Q: A tyrosine stands out on one loop of this target, the DegV family protein from Mycoplasmopsis felis. How does the starting 70-residue minibinder meet it and the surface around it?

Target: MKNIAIVVDSSCGLTENQAKKLDLFYLPLMIEVDGKVYREGIDVSSENLFEVFTLKSSKATTSATPIGYASELFTELSKKYDYIVVFPISQYLSSQYKFLKTLEKDFDKLRIIESVNISFTILEQINRFKDIYSKTQDIQKAIDECSNEIMN

Starting binder: SDEEFDKILREAGIDPKVVKQIKRILRKFKKKKNMTEDEFKKFLAKNFGSPIFLKLFDEEVIKKLFKVFN

Structure prediction before any mutation:
Amino acid sequence: MKNIAIVVDSSCGLTENQAKKLDLFYLPLMIEVDGKVYREGIDVSSENLFEVFTLKSSKATTSATPIGYASELFTELSKKYDYIVVFPISQYLSSQYKFLKTLEKDFDKLRIIESVNISFTILEQINRFKDIYSKTQDIQKAIDECSNEIMN
Amino acid sequence: SDEEFDKILREAGIDPKVVKQIKRILRKFKKKKNMTEDEFKKFLAKNFGSPIFLKLFDEEVIKKLFKVFN
């Protein structure tokens, strides 16, 4: 029986606290607004975003999770779990997937999942992964099959 | 209409591989008519997350979608 850490990034639409309640580990995407940097789902959310900036007057950009943050999380999870399975925002929307994929060489337990998903559709993919794994006990089959719609 | 959504998303430069998923998300709230523009912005931010919402939807795209959505 394998012990699996499931990791999402903030593009799934959950805050860090909401992800924790679902037993999900969390990678925040970053927002820079007028020179100040915020962690999505931790420092800002849909509830207070427009207290931080307006679309008319602010220059806002986004970036991937800082490498040090991701590496530290994967280091700690490697001590406790047999696999670390990460469900990031689609590679067609962000460099996050490609960036995290390069870390697989440093963490042999790490599996970065390919998708076309954002928001709640990331959570749908996680549910498919869990369902396949519970039925097959085969982590590679669960990884491959939860991504099949993208590859086909 | 769906055709209007497709046009707005394509003109905004959204990659075709994710258009289907973005439309699924937008259609989830299609029945919530009579929103203010501010309520629509909050709806988009809630459903796409803050940094991705900012990347995908600039002010002009939001105004076009709001006009079609209402």

A: All structures and binding effects here are predictions, not measurements. That tyrosine, target Y92, touches binder D15, K17 and V18. The binder's helix 2 runs past target V116, I118 and F120, helix 3 covers target F50, and helix 4 lies across a largely nonpolar patch including target L29, I31, I89 and L93.

Q: The starting binder is the current lead. What do the mutations I52H and L54E in helix 4 do?

A: Predicted binding is reduced. Binder I52 originally touches target S11, I89 and I118, while L54 meets target I31, F53 and A60. The candidate cannot be placed reliably, so its contacts are unknown. Polar or charged groups may be costly among these mostly nonpolar neighbours.

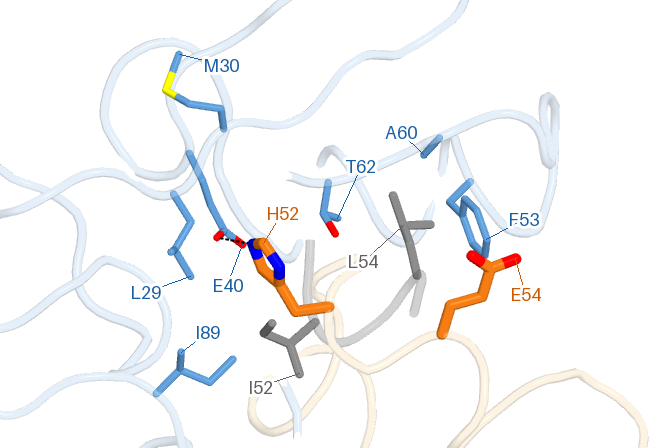
I52H and L54E with target L29, E40, F53, A60 and I89, showing old side chains in gray, new ones in orange and target residues in blue. The close-ups each come from a single predicted structure, whose polar contacts are dashed; some don't hold up in repeat predictions, and the text doesn't count them.

Q: What about K17W in helix 2, with G49K in a loop?

A: Predicted binding is greatly reduced. In the current lead, K17 rests against target Y92 and G49 only grazes target E40. Both replacements add bulk, and losing glycine restricts the backbone, but without a dependable model of the complex the cause stays open.

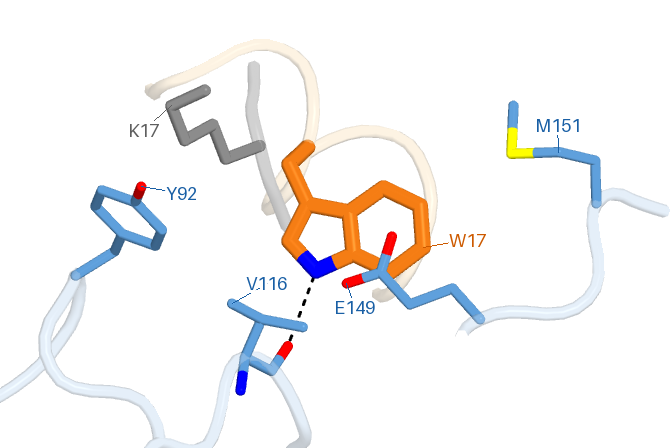
K17W with target Y92, V116, E149 and M151.

Q: And R24Y in helix 2, with I52N?

A: Predicted binding is improved, making this the current lead. Binder Y24 replaces a salt bridge to target E124 with a hydrogen bond, and lies against target F120, T121 and M151. Binder N52 leaves target I89 but hydrogen-bonds to the backbone of target S11. The ring's broader contact may help, though neither mutation is tested alone.

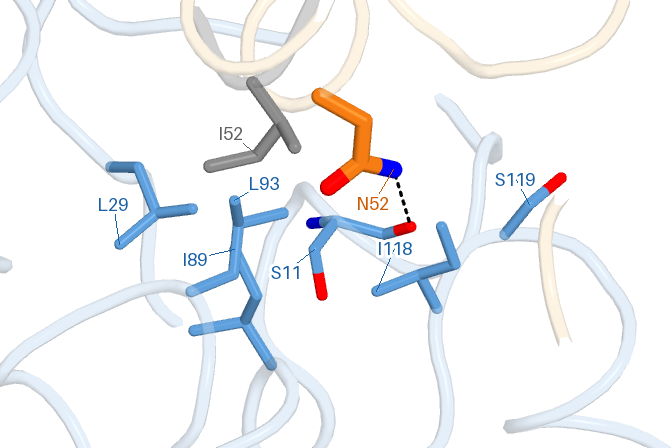
I52N with target S11, I89, L93 and I118.

Q: How do D15H in a loop and P51F and N52V in helix 4 fare?

A: They greatly improve predicted binding, and all three carry forward. Where proline touches target L29 and E40, binder F51 also reaches target I31, T62, S63, I89 and S94. Binder V52 gives up the hydrogen bond and sits against target L93 and I118, while H15 stays beside target Y92. Phenylalanine filling available space is a plausible explanation, but its share cannot be separated.

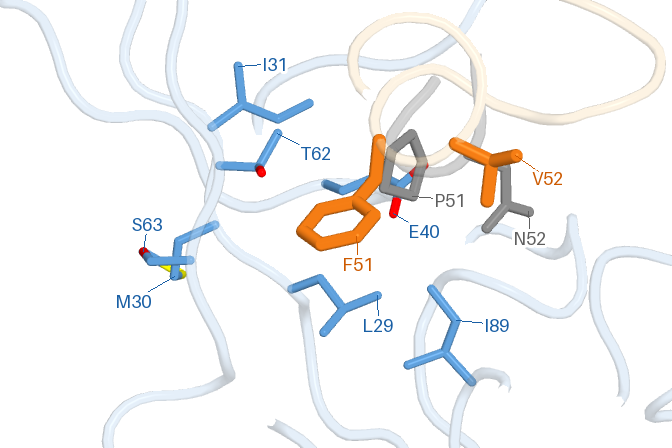
P51F and N52V with target L29, I31, E40, T62, S63 and I89.

Q: What follows from K17A, with F48W in helix 3?

A: A large reduction in predicted binding. Binder A17 still touches target Y92 but lacks lysine's salt bridge to target E149. Binder W48 keeps the contact with target I118, while binder V52 loses it, suggesting that the larger ring may displace its neighbours.

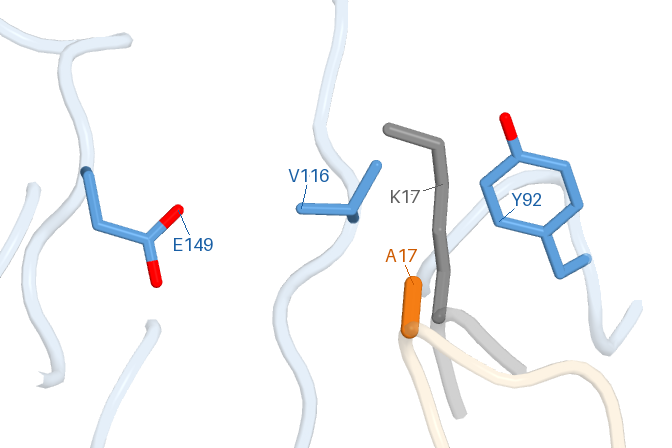
K17A with target Y92, V116 and E149.

Q: What happens with I25N in helix 2 and L56M in helix 4?

A: Predicted binding is reduced. Binder I25 offers a nonpolar surface to target I118 and F120; asparagine instead hydrogen-bonds to target T121 and the F120 backbone. Binder M56 touches target L93 as leucine does. The new bonds may not repay the lost packing and the cost of taking an amide out of water.

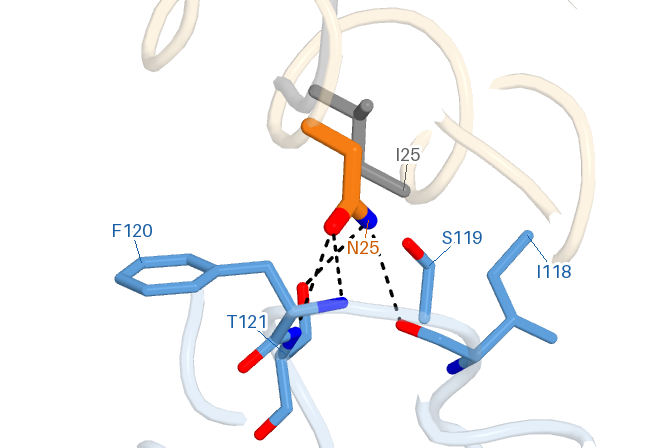
I25N with target I118, S119, F120 and T121.

Q: And Y24R, with A45R in helix 3?

A: This pair sharply reduces predicted binding. Binder R24 regains the salt bridge to target E124 but loses tyrosine's contacts with target F120 and T121. Binder R45, like alanine, touches target F50. The result fits a preference for a ring at position 24, although a bulky charge at 45 could also be responsible.

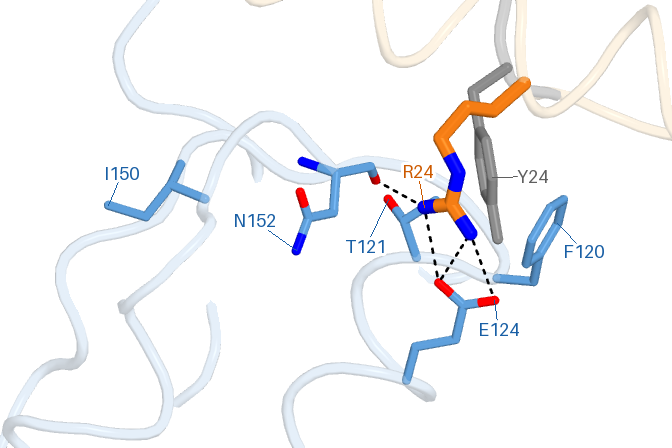
Y24R with target F120, T121 and E124.

Q: What of I25F, with the loop mutations F29Y and F57Q?

A: Predicted binding is greatly reduced. Binder F25 adds target S119 to its contacts, and Q57 meets target F53. However, binder Y29 loses hold of target F120, and binder Y24, F48 and L56 each lose an interaction. A ring at position 25 might crowd the interface, but the other mutations cloud that reading.

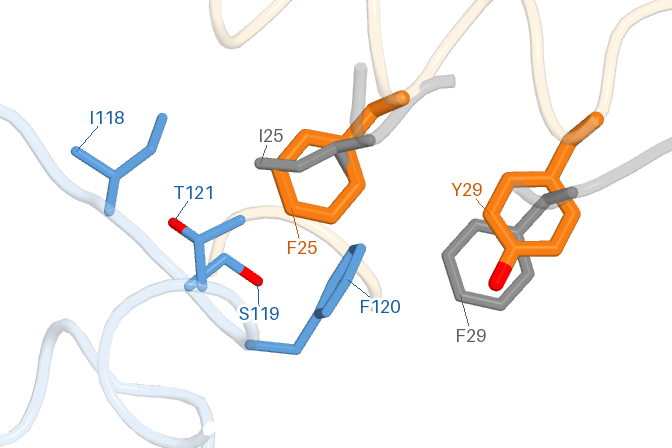
I25F and F29Y with target I118, S119, F120 and T121.

Q: How does a candidate with K41R and A45V in helix 3, plus V52I, compare?

A: Predicted binding is essentially unchanged, so the current lead stays. Binder R41 keeps target F50 and L55, V45 adds target S46 and L49, and I52 adds target I89. Meanwhile, binder I62 loses target L55. These modest enlargements seem tolerated, without a net benefit.

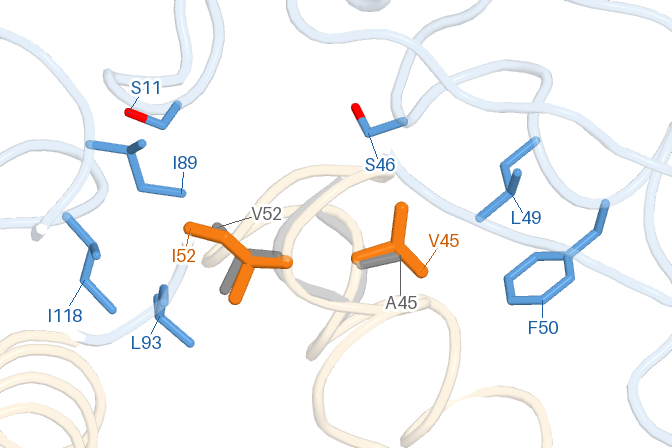
V52I and A45V with target S46, L49, F50, I89, L93 and I118.

Q: What do K55R in helix 4 and F57K do?

A: They reduce predicted binding by a wide margin. Binder R55 keeps lysine's contacts and adds a hydrogen bond to target T62. Binder K57 meets target F53 and L55, whereas phenylalanine only brushes the latter. Binder K41 loses target F50, but the contacts do not readily explain so large a drop.

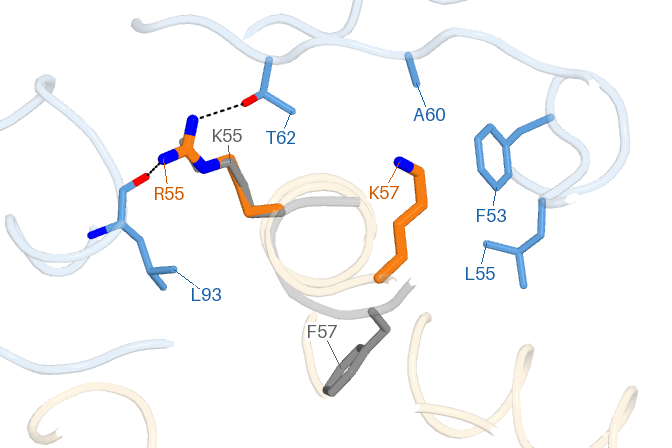
K55R and F57K with target F53, L55, T62 and L93.

Q: And F29R, with S50P at the start of helix 4?

A: Predicted binding is improved, and this candidate becomes the current lead. Binder R29 retains contact with target F120. Binder P50 loses serine's backbone hydrogen bond to target E40, but still touches target E40 and L49 and adds V44, S45 and S46. Proline often suits a helix's first turn, so it may supply both rigidity and surface, though R29 could contribute too.

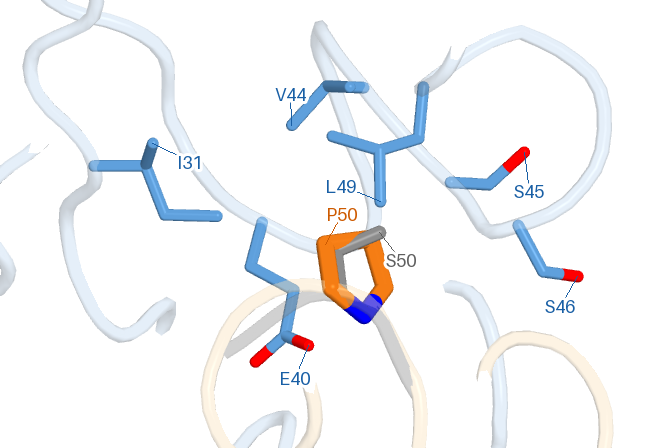
S50P with target E40, V44, S45, S46 and L49.

Q: What about I14V in a loop, Q21N in helix 2 and V68A in helix 5?

A: Predicted binding stays about the same, and none is kept. Binder positions 14 and 68 have no lasting target contact before or after. Binder Q21 hydrogen-bonds to target N117, T121 and the I118 backbone; the shorter asparagine bonds to the target V116 backbone instead, which may compensate.

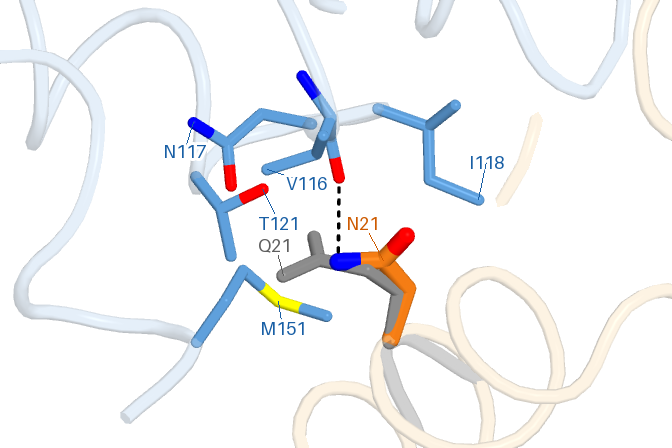
Q21N with target V116, N117, I118 and T121.

Q: How do F51I and L54G in helix 4 turn out?

A: Predicted binding is reduced. Binder I51 touches target L29, I31, E40 and T62, but misses target S63, I89 and S94, which the ring reaches. Binder G54 gives up leucine's contacts with target I31, F53 and A60. Both mutations remove nonpolar bulk, and glycine may also loosen the helix.

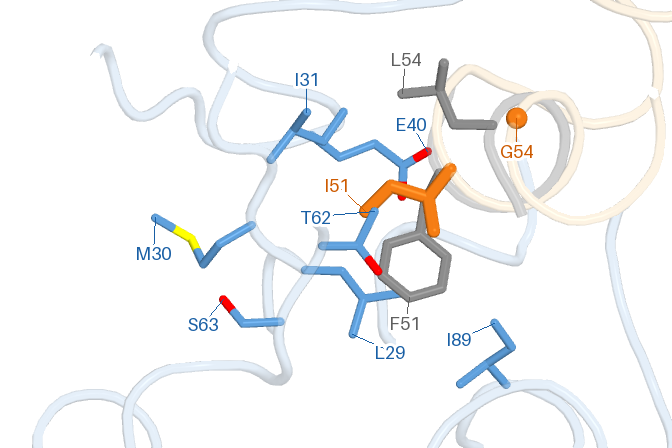
F51I and L54G with target L29, I31, E40, T62, S63 and I89.

Q: What if Q21N comes with K17V?

A: There is no appreciable change in predicted binding, and the current lead stands. Binder V17 touches target Y92 as lysine does, and N21 again bonds to the target V116 backbone. Position 17 apparently does not require a positive charge in this setting.

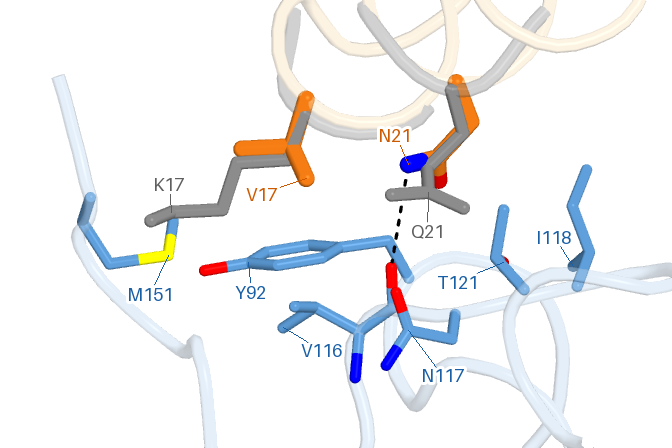
Q21N and K17V with target Y92, V116, N117, I118 and T121.

Q: And K17V with K55E?

A: Predicted binding is roughly unchanged, so neither carries forward. Binder V17 touches target Y92 and V116. Binder E55 loses lysine's hydrogen bond to the target L93 backbone but forms one with target T62. That exchange may explain why reversing the charge is tolerated.

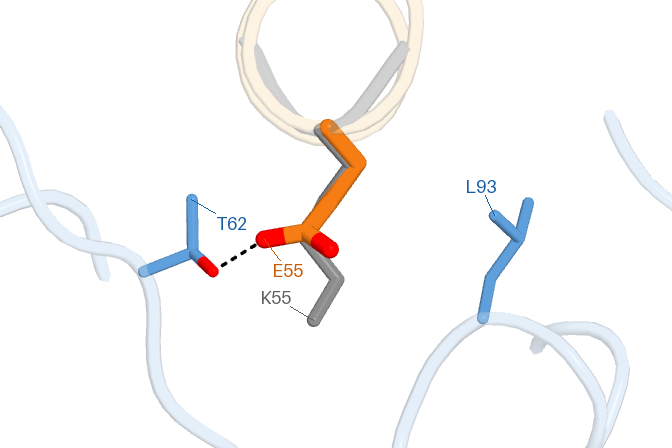
K55E with target T62 and L93.

Q: What comes of K41R with L56V?

A: Predicted binding holds about level, and the current lead remains. Binder R41 keeps target F50 but loses target L55, while the shorter V56 only skims target L93. Binder Y24 also loses its hydrogen bond to target E124, suggesting that these particular interactions are dispensable.

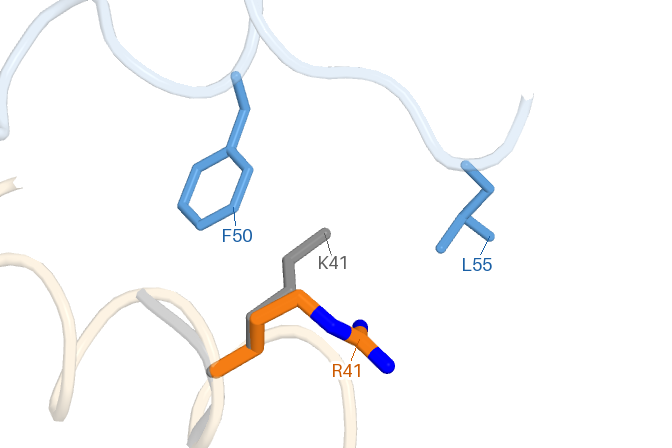
K41R with target F50 and L55.

Q: And Q21N with I62L in helix 5?

A: This leaves predicted binding much the same, and neither is adopted. Binder N21 again trades glutamine's hydrogen bonds for a bond to the target V116 backbone. Binder L62 preserves isoleucine's contact with target L55, as might be expected of such similar side chains.

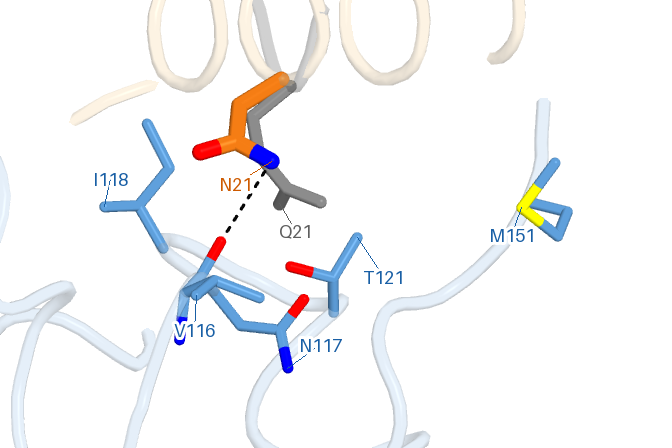
Q21N with target V116, N117, I118, T121 and M151.

Q: Which design is best overall?

A: The current lead, carrying D15H, R24Y, F29R, S50P, P51F and I52V. Its predicted binding is greatly improved over the start, and its interface is modelled with confidence.

Final binder: SDEEFDKILREAGIHPKVVKQIKYILRKRKKKKNMTEDEFKKFLAKNFGPFVFLKLFDEEVIKKLFKVFN

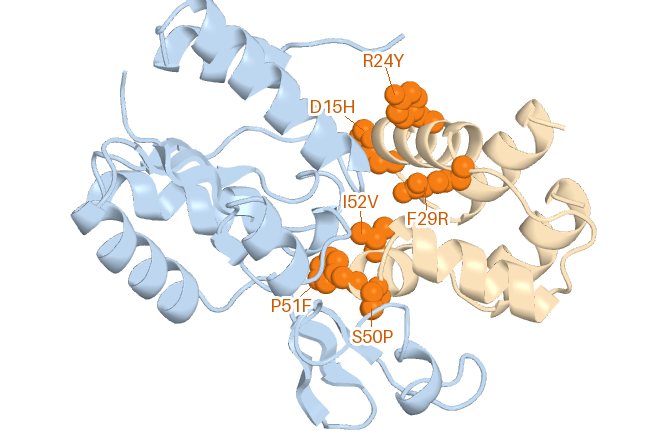
The final complex, with the target in pale blue, the binder in pale orange and side chains that differ from the start as orange spheres.

Q: What does this target want from a binder?

A: The predictions favor broad nonpolar contact from helices 2 and 4, though each preference is inferred from grouped mutations. In binder helix 4, that means proline at 50 against target V44 to S46 and L49, phenylalanine at 51 reaching target I89 and S94, valine or isoleucine at 52 beside target L93 and I118, and leucine at 54 against target I31 and F53. In helix 2, they favor tyrosine at 24 and isoleucine at 25 around target F120. Binder H15, K17 and V18 cover target Y92, and alanine or valine at 45 suits target F50.

Binder positions 17, 21, 41, 56 and 62 accept some substitutions. The predictions disfavor candidates with glycine or glutamate at 54, asparagine or phenylalanine at 25, tryptophan at 17 or 48, or glutamine or lysine at 57. Trading the nonpolar contact at 24 or 25 for a salt bridge or hydrogen bonds also accompanies weaker predicted binding.